Designing a minibinder against a Paramecium transmembrane protein

The target is a transmembrane protein from Paramecium, possibly just one domain of it, with this sequence: MNNPFQNPIGNPNDPNNQLLLMSLAQVDSQNMFFFLMQNPDFVEKQDESLFKKTAIGFVRNTLGIFVLGTVLNLQMKRIPKFLNWPIYVKIPLRIPVFFSPFFLFQQSLTNQLDNLTQMHHKYYTRILRVKKTGDLRYFDPQGILQKQFEQKMKELMK

The starting design is a 65-residue minibinder with this sequence: SISLPEAFPEFVSAFLRYLLALFLIRVRKYEAPDDEEELEELEEEEEEVLAEMYSAYFKIFLKLQ

Co-folded model of the target and the binder:
Amino acid sequence: MNNPFQNPIGNPNDPNNQLLLMSLAQVDSQNMFFFLMQNPDFVEKQDESLFKKTAIGFVRNTLGIFVLGTVLNLQMKRIPKFLNWPIYVKIPLRIPVFFSPFFLFQQSLTNQLDNLTQMHHKYYTRILRVKKTGDLRYFDPQGILQKQFEQKMKELMK
Amino acid sequence: SISLPEAFPEFVSAFLRYLLALFLIRVRKYEAPDDEEELEELEEEEEEVLAEMYSAYFKIFLKLQ
């Protein structure tokens, strides 16, 4: 071990590199995020935080759409004389109200999909280059993972 | 009350599956270079998934009636 602060990804003599290359061979476009979840040391901290927030956001937004749509629809029954309105007014009025939570959350869902797509492209491109070259240093092209590893080791030595 | 507890798992499961499908379509659109026919096909597929999401949500509206 020549440098205790060197990230194993950046060390070609690290005995775990062959195991990592073997695990990367099983990674495809569909299971890439599962691989990254299993190997958090290979993910930049900002991207790990973004992924967790986005996954929780999908569940929260889905629940929010369903709950808010139901609540708004039930609250319309409390409008005075609403039950006496003709069907050709009641139904066309209720439909936009029921779908309004979907439109309100649509921009947030689109942003979340964009974030995941960009993150997928970023890491999948790195994985493909590592598979093509066999050089694990392409997994950390900007040295960010190396800096994260160095900071982690400094905290452990305190 | 309306069958919210019975509809909730079915709705959440379907909606999350549609979000995953939208994500995979976006990945394919990002990986497709400037092939306009493939992009049009992916946009049609995306519209179909969105239509299925609206239909699933509309089924909840019908149960609330």

The site is mostly helical and largely hydrophobic. At one end, the target's Thr62, Leu63, Ile65 and Phe66 lie near its Phe98 and Phe102. The surface continues past the target's Phe58, Leu109 and Leu113 to a more polar region around its Asp114, Thr117, His120 and His121. The binder lays its first helix along the whole stretch, while its second helix and short tail cover the area around the target's Phe98.

All structures and outcomes here come from computation, and none has been measured. Each variant is made from the reference, the best design up to that point, and compared with it.

The first variant changes the binder's tyrosine 30 to arginine, and is computed to be favorable. Toward the end of the first helix, the tyrosine packs against the target's Thr117 and His121. The arginine gives up Thr117 in this model but stays against His121 and forms a hydrogen bond with it. This polar edge may suit a flexible chain better than a rigid ring, though the gain need not come from the hydrogen bond. Arg30 becomes part of the reference.

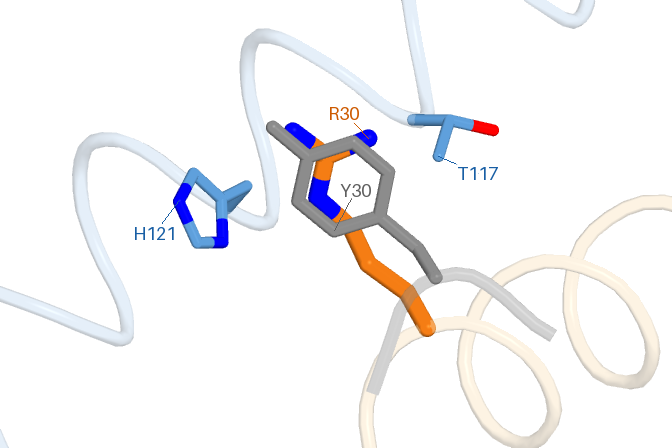
Tyrosine 30 to arginine beside the target's Thr117 and His121, with the old side chain in gray, the new one in orange and target residues in blue. In every panel, a dashed line is a polar contact in that particular model; a bond that most other predictions lack is treated as absent in the text.

Four mutations in the binder's first helix follow: leucine 4 to aspartate, leucine 16 to phenylalanine, leucine 19 to asparagine and valine 27 to serine. Together they are computed to be strongly unfavorable, and no reliable binding pose emerges. In the reference, Leu4 rests on the target's Phe66 and Thr70, Leu16 on its Phe58 and Val59, Leu19 on its Phe58 and Leu109, and Val27 on its His120. Putting charged or polar groups where hydrocarbon was packed is a likely cause, but no single mutation can be blamed.

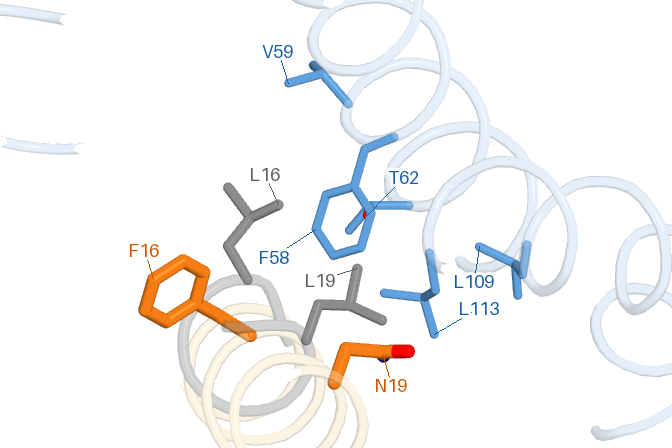
Leucine 19 to asparagine and leucine 16 to phenylalanine, with the target's Phe58, Val59, Thr62, Leu109 and Leu113.

The next variant takes the binder's phenylalanine 15 to histidine, leucine 50 to phenylalanine, tyrosine 57 to histidine and leucine 62 to alanine. The combination is computed to be favorable. His15 keeps the target's Thr62 but lets go of its Ile65 and Phe102. His57 lies against the target's Phe102, giving up the tyrosine's packing on Ile65, Phe98 and Phe99 and its hydrogen bonds to the target backbone. Position 50 has no consistent contact with either side chain, and Ala62 only grazes the target's Lys77.

Nearby, the binder's Phe11 reaches the target's Ile65, Tyr54 gains a hydrogen bond to the target's Gln106, and the binder's Phe58 moves from the target's Ile95 and Phe99 to its Phe98. Arg30 loses its hydrogen bond in this model. The smaller rings may let their neighbors settle better, but the credit belongs to the set, and all four mutations carry forward.

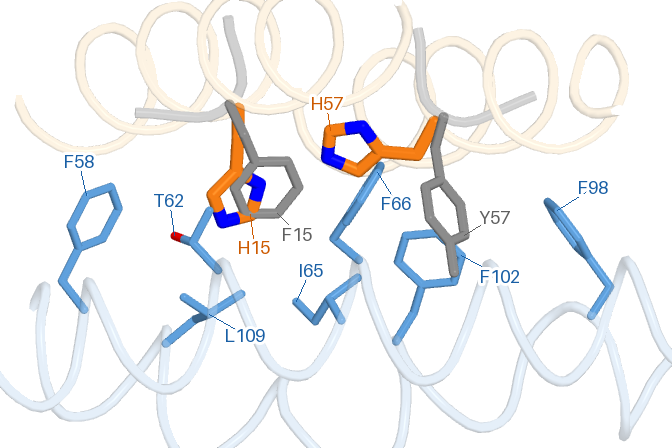
Tyrosine 57 to histidine and phenylalanine 15 to histidine among the target's Phe58, Thr62, Ile65, Phe66, Phe98, Phe102 and Leu109.

In the binder's tail, leucine 64 to isoleucine is computed to be favorable. Both side chains pack against the target's Thr70, and in both cases the backbone forms a hydrogen bond with its Lys77. The binder's Phe61 does gain contact with the target's Ile65, so branching closer to the backbone may adjust how this end sits. The contacts at position 64 itself do not explain the gain. Ile64 is kept.

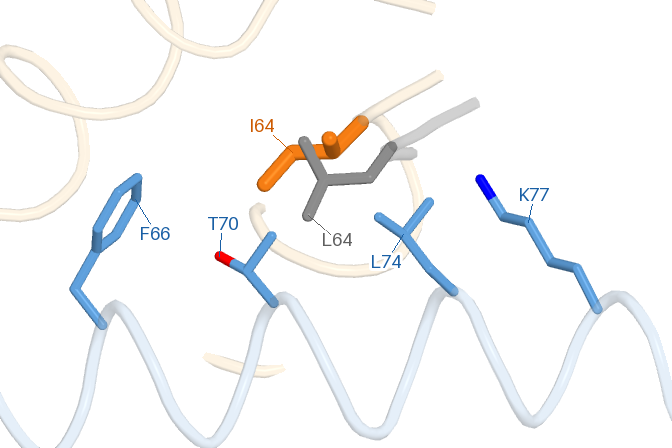
Leucine 64 to isoleucine near the target's Phe66, Thr70, Leu74 and Lys77.

Changing the binder's leucine 16 to valine and leucine 19 to methionine is computed to be favorable. In the current reference, Leu16 has no lasting contact and Leu19 touches only the target's Phe58. Val16 now packs on that ring, as does the binder's His15, and Met19 extends from it to the target's Leu109 and Leu113. A long, unbranched nonpolar chain seems well suited to spanning this patch, although the two mutations are not tested apart. Both enter the reference.

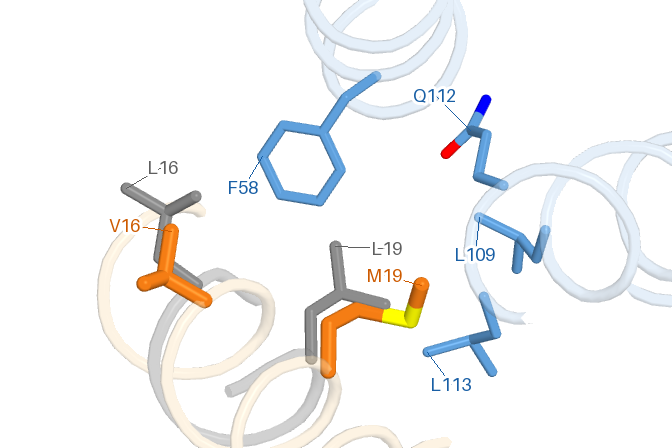
Leucine 19 to methionine and leucine 16 to valine, with the target's Phe58, Leu109, Gln112 and Leu113.

One turn further along the binder, phenylalanine 23 to leucine is computed to be unfavorable. The phenylalanine sits against the target's Phe33, Leu116 and His120. Leucine keeps the first two and trades His120 for Thr117, while the binder's His15 loses the target's Leu109. New contacts from the binder's Leu24 to the target's Gln30, and from Phe50 to the target's Leu113, do not make up for it. A broad, flat ring probably fills this partly aromatic space better, and Phe23 stays.

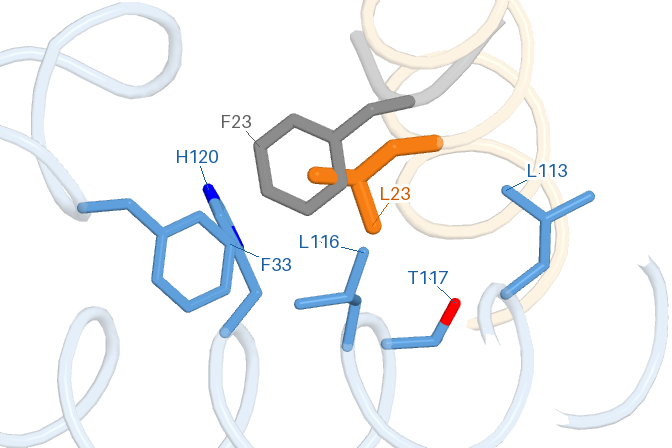
Phenylalanine 23 to leucine beside the target's Phe33, Leu113, Leu116, Thr117 and His120.

Near the binder's amino terminus, leucine 4 to isoleucine is computed to be neutral. Either residue packs against the target's Phe66 and Thr70, which suggests that this spot accepts nonpolar chains of different shape. The reference keeps Leu4.

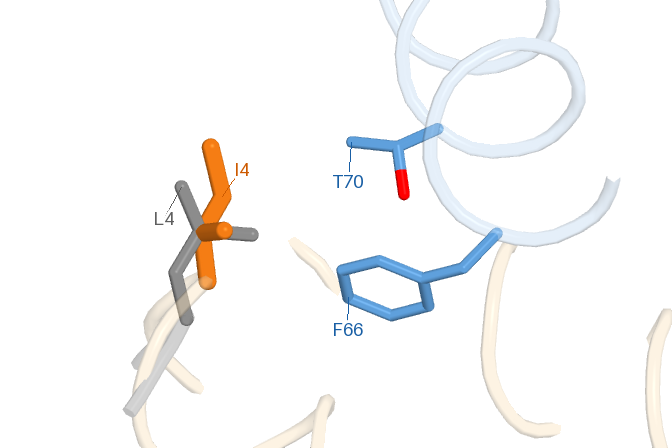
Leucine 4 to isoleucine against the target's Phe66 and Thr70.

Another variant combines the binder's alanine 7 to leucine, phenylalanine 23 to alanine, arginine 26 to glutamine and phenylalanine 61 to tyrosine. It is computed to be strongly unfavorable. Leu7 still meets the target's Phe66, but Ala23 loses the target's Phe33. Gln26 keeps the packing on the target's Leu113 and Thr117 but, being uncharged, cannot keep the salt bridge to its Asp114. Tyr61 forms a hydrogen bond with the backbone of the target's Ile65 and packs on its Gly69 and Phe98, leaving Phe66 and Asn73.

The middle of the interface changes too. His15 loses the target's Phe58 and Leu109, and Met19 loses Leu109, while new contacts form with the target's Gln30, Phe34 and Gln112. The missing ring and salt bridge are plausible costs, but their shares cannot be separated, and the variant is dropped.

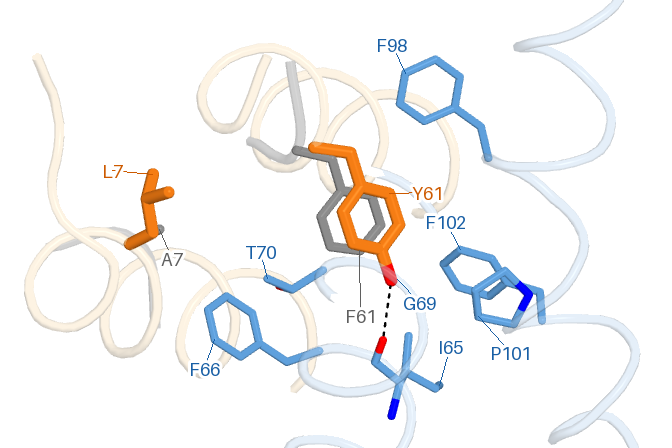
Phenylalanine 61 to tyrosine and alanine 7 to leucine, with the old binder laid onto the new pose, near the target's Ile65, Phe66, Gly69, Thr70, Phe98 and Phe102.

On its own, the binder's phenylalanine 61 to methionine is computed to be unfavorable. The ring, on the second helix, covers the target's Ile65, Phe66, Gly69 and Asn73. Methionine packs only on Gly69, although its backbone forms a hydrogen bond with Asn73. Glycine leaves a flat opening on a helix, and a phenyl ring probably covers that opening and its rim better than a slender chain does. Phe61 remains.

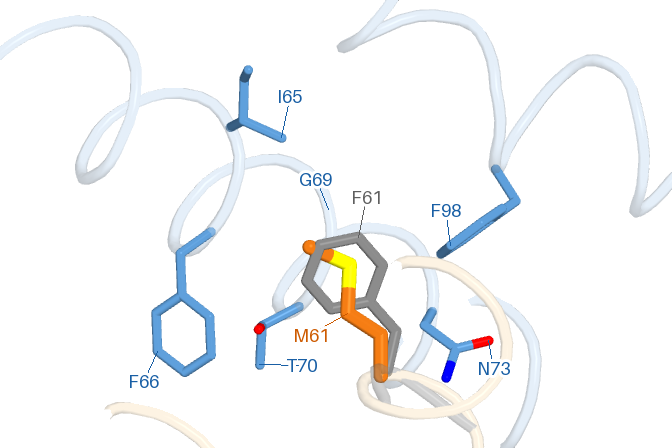
Phenylalanine 61 to methionine, with the target's Ile65, Phe66, Gly69, Thr70, Asn73 and Phe98.

Back on the binder's first helix, phenylalanine 11 to glutamine is computed to be strongly unfavorable. Phe11 packs against the target's Thr62, Ile65 and Phe66. With glutamine the pose shifts, and both Gln11 and the binder's Phe61 come to lie on the target's Phe98. The binder's Leu4 and Ala7 lose the target's Phe66, and Leu22 loses the target's Leu113. Such distant effects from one mutation suggest that Phe11 anchors the helix in a way a polar amide cannot. It stays in the reference.

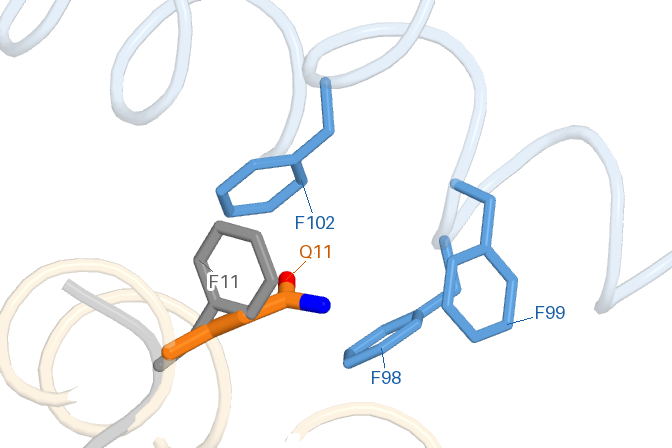
Phenylalanine 11 to glutamine, with the old binder laid onto the new pose, beside the target's Phe98, Phe99 and Phe102.

A variant spanning both binder helices changes histidine 15 to valine, leucine 22 to phenylalanine, tyrosine 54 to histidine and phenylalanine 61 to histidine. The result is computed to be strongly unfavorable, and the binder cannot be placed with confidence. In the reference, His15 touches the target's Phe58, Thr62 and Leu109, and Leu22 touches its Leu113. Tyr54 packs on the target's Phe102 and forms a hydrogen bond with its Gln106. A smaller, more polar ring in place of Phe61 could cost packing around the target's Ile65 and Phe66, but any of the four mutations may contribute. None is kept.

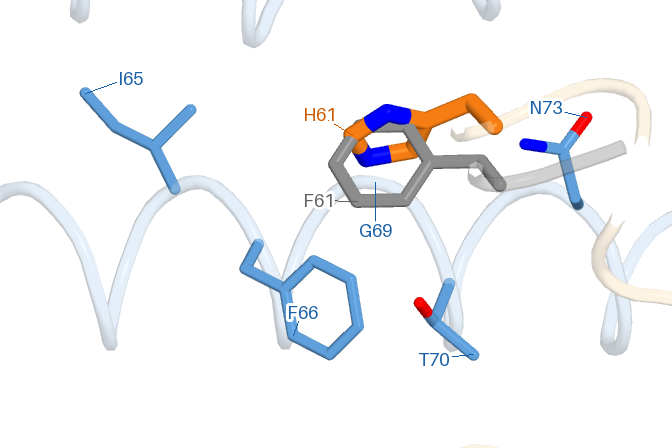
Phenylalanine 61 to histidine near the target's Ile65, Phe66, Gly69, Thr70 and Asn73.

At the binder's carboxyl terminus, glutamine 65 to asparagine is computed to make essentially no difference. Both amides only brush the target's Leu74, so shortening the chain has little to disturb. Gln65 is retained.

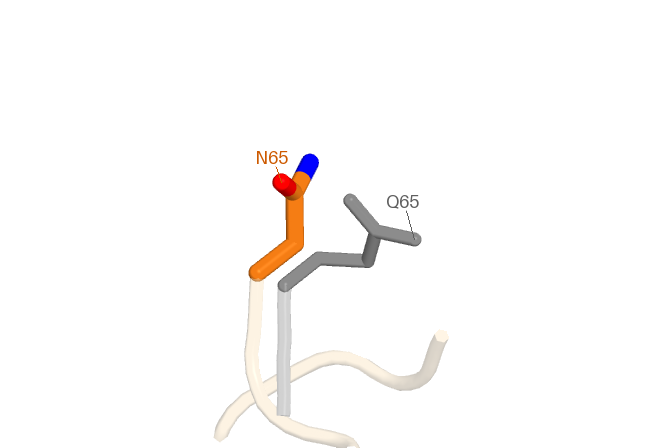
Glutamine 65 to asparagine, with no target residue close enough to be drawn.

The binder's leucine 24 to glutamine is computed to be neutral. The leucine makes glancing contact with the target's Gln30, in a loop, and the glutamine just reaches both Ser29 and Gln30. Elsewhere, the binder's Phe50 gains the target's Leu109 and Leu113, while His15, Met19 and Phe23 lose the target's Leu109, Phe58 and Phe33, respectively. This peripheral position appears to tolerate a polar group without benefiting from it, and Leu24 stays.

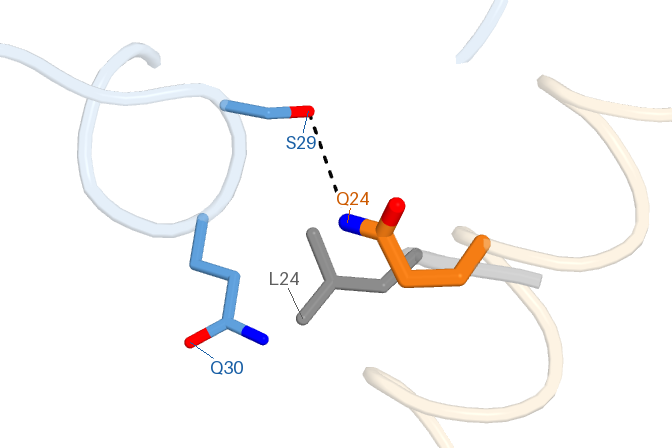
Leucine 24 to glutamine beside the target's Ser29 and Gln30.

Pairing the binder's leucine 4 to lysine with phenylalanine 8 to tyrosine is computed to be strongly unfavorable, and gives no dependable pose. Both original residues pack on the target's Phe66, with Leu4 also on its Thr70 and Phe8 on its Leu63. The variant brings a charge and a hydroxyl to this largely nonpolar patch, where shedding their water would be costly. Either or both could be responsible, and the reference is unchanged.

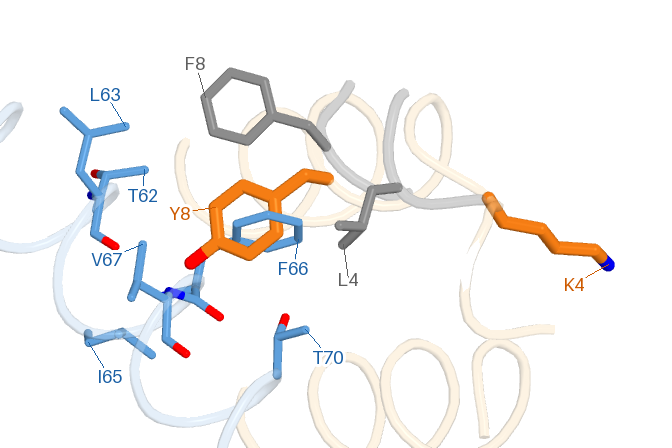
Phenylalanine 8 to tyrosine and leucine 4 to lysine, with the variant laid onto the earlier design's pose, near the target's Thr62, Leu63, Ile65, Phe66, Val67 and Thr70.

With the binder's leucine 4 to methionine and arginine 30 to isoleucine, the design is computed to be about level with the reference. Met4 preserves the packing on the target's Phe66 and Thr70. In the current reference, Arg30 packs on the target's Thr117 and His121 and again has its hydrogen bond to His121; isoleucine keeps only the packing. Unless the two mutations offset each other, that bond is dispensable, and the earlier gain may owe more to removing the tyrosine. Neither mutation is adopted.

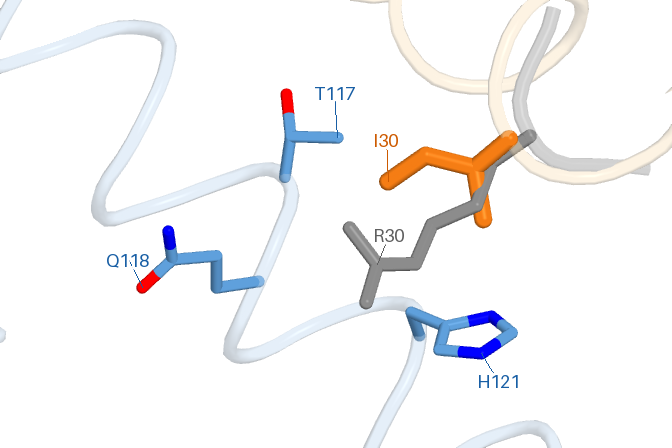
Arginine 30 to isoleucine beside the target's Thr117, Gln118 and His121.

The next combination is the binder's methionine 19 to phenylalanine, phenylalanine 23 to arginine, tyrosine 54 to phenylalanine and phenylalanine 58 to leucine. It is computed to be strongly unfavorable, with the binder's placement left uncertain. A rigid ring replaces the chain that spans the target's Phe58, Leu109 and Leu113, and a charge replaces the ring beside its Phe33 and Leu116. Position 54 loses the hydroxyl available to the target's Gln106, and position 58 loses the ring that lies on the target's Phe98. Each is a conceivable cost, none is isolated, and all are discarded.

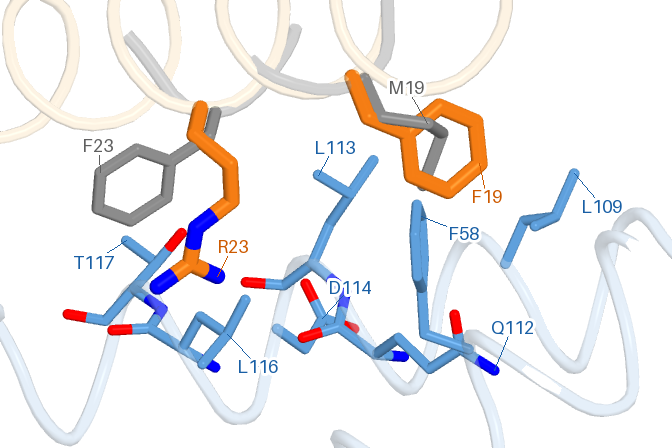
Methionine 19 to phenylalanine and phenylalanine 23 to arginine, with the variant laid onto the earlier design's pose, near the target's Phe58, Leu109, Leu113, Leu116 and Thr117.

Taking the binder's phenylalanine 11 to isoleucine, arginine 26 to tyrosine, phenylalanine 58 to methionine and phenylalanine 61 to tryptophan is computed to be strongly unfavorable. There is no trustworthy pose to inspect. The mutations remove the rings that meet the target's Phe66 from position 11 and its Phe98 from position 58, take away the charge paired with its Asp114, and enlarge the ring over its Gly69. Preserving hydrophobic character at the phenylalanine positions is not enough to save this combination, and the reference stands.

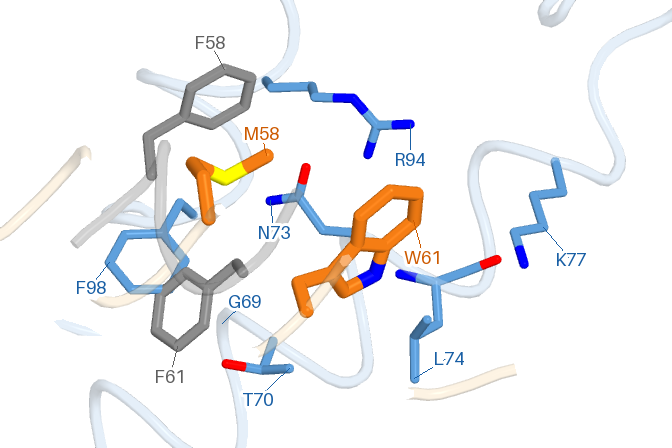
Phenylalanine 61 to tryptophan and phenylalanine 58 to methionine, with the target's Gly69, Thr70, Asn73, Leu74, Lys77, Arg94 and Phe98.

The binder's phenylalanine 11 to leucine, together with arginine 26 to asparagine, is computed to be strongly unfavorable and yields no convincing pose. Leucine offers less surface to the target's Thr62, Ile65 and Phe66. Asparagine lacks both the charge that pairs with the target's Asp114 and the long stem that lies along its Leu113 and Thr117. Two well-separated supports are probably weakened at once, although Arg26 is never mutated alone, so its importance is less certain. Neither mutation is kept.

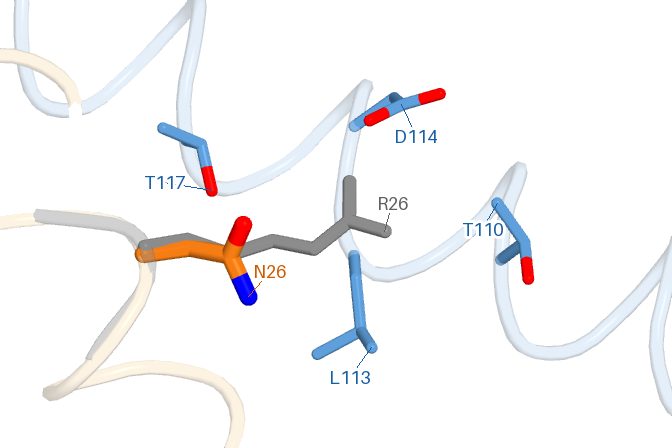
Arginine 26 to asparagine, with the variant laid onto the earlier design's pose, beside the target's Thr110, Leu113, Asp114 and Thr117.

The best design overall is the reference established by leucine 16 to valine and leucine 19 to methionine. It also carries His15, Arg30, Phe50, His57, Ala62 and Ile64. It is computed to be much more favorable than the start, and its interface is predicted with confidence.

Its sequence is: SISLPEAFPEFVSAHVRYMLALFLIRVRKREAPDDEEELEELEEEEEEVFAEMYSAHFKIFAKIQ

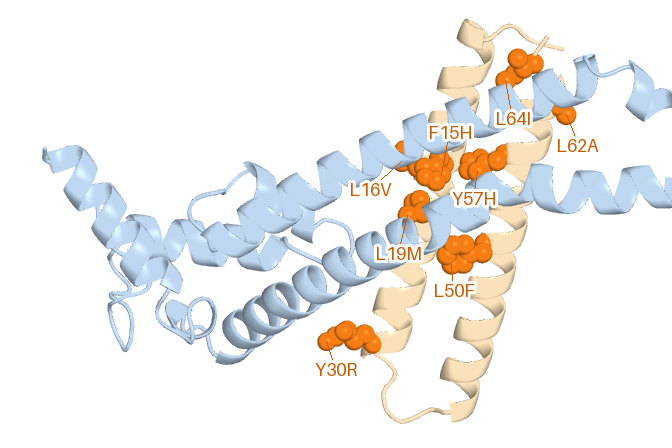
The whole final complex, with the target in pale blue, the binder in pale orange and the side chains that differ from the start as orange spheres.

Against this target, the predictions favor a long nonpolar helical face with well-placed phenyl rings. The clearest cases, each tested alone, are the binder's Phe11 on the target's Thr62, Ile65 and Phe66, Phe61 over the target's Gly69, and Phe23 against the target's Phe33, Leu116 and His120. Binder position 4 accepts leucine, isoleucine or methionine beside Phe8, and isoleucine is preferred to leucine at position 64. In the middle, the predictions favor the binder's Val16 and Met19 as a pair on the patch formed by the target's Phe58, Leu109 and Leu113. The smaller histidine rings at binder positions 15 and 57 are favored as part of a larger set.

On weaker evidence, drawn from combined mutations, the predictions favor keeping the binder's Arg26 for the target's Asp114, Tyr54 for the target's Phe102 and Gln106, and Phe58 for the target's Phe98. Binder position 30 does better with arginine than tyrosine and appears to accept isoleucine, while positions 24 and 65 tolerate the polar replacements tried. What the predictions advise against is replacing the main phenyl rings with smaller or polar side chains, and bringing charged or polar groups onto the nonpolar surface around the target's Phe66.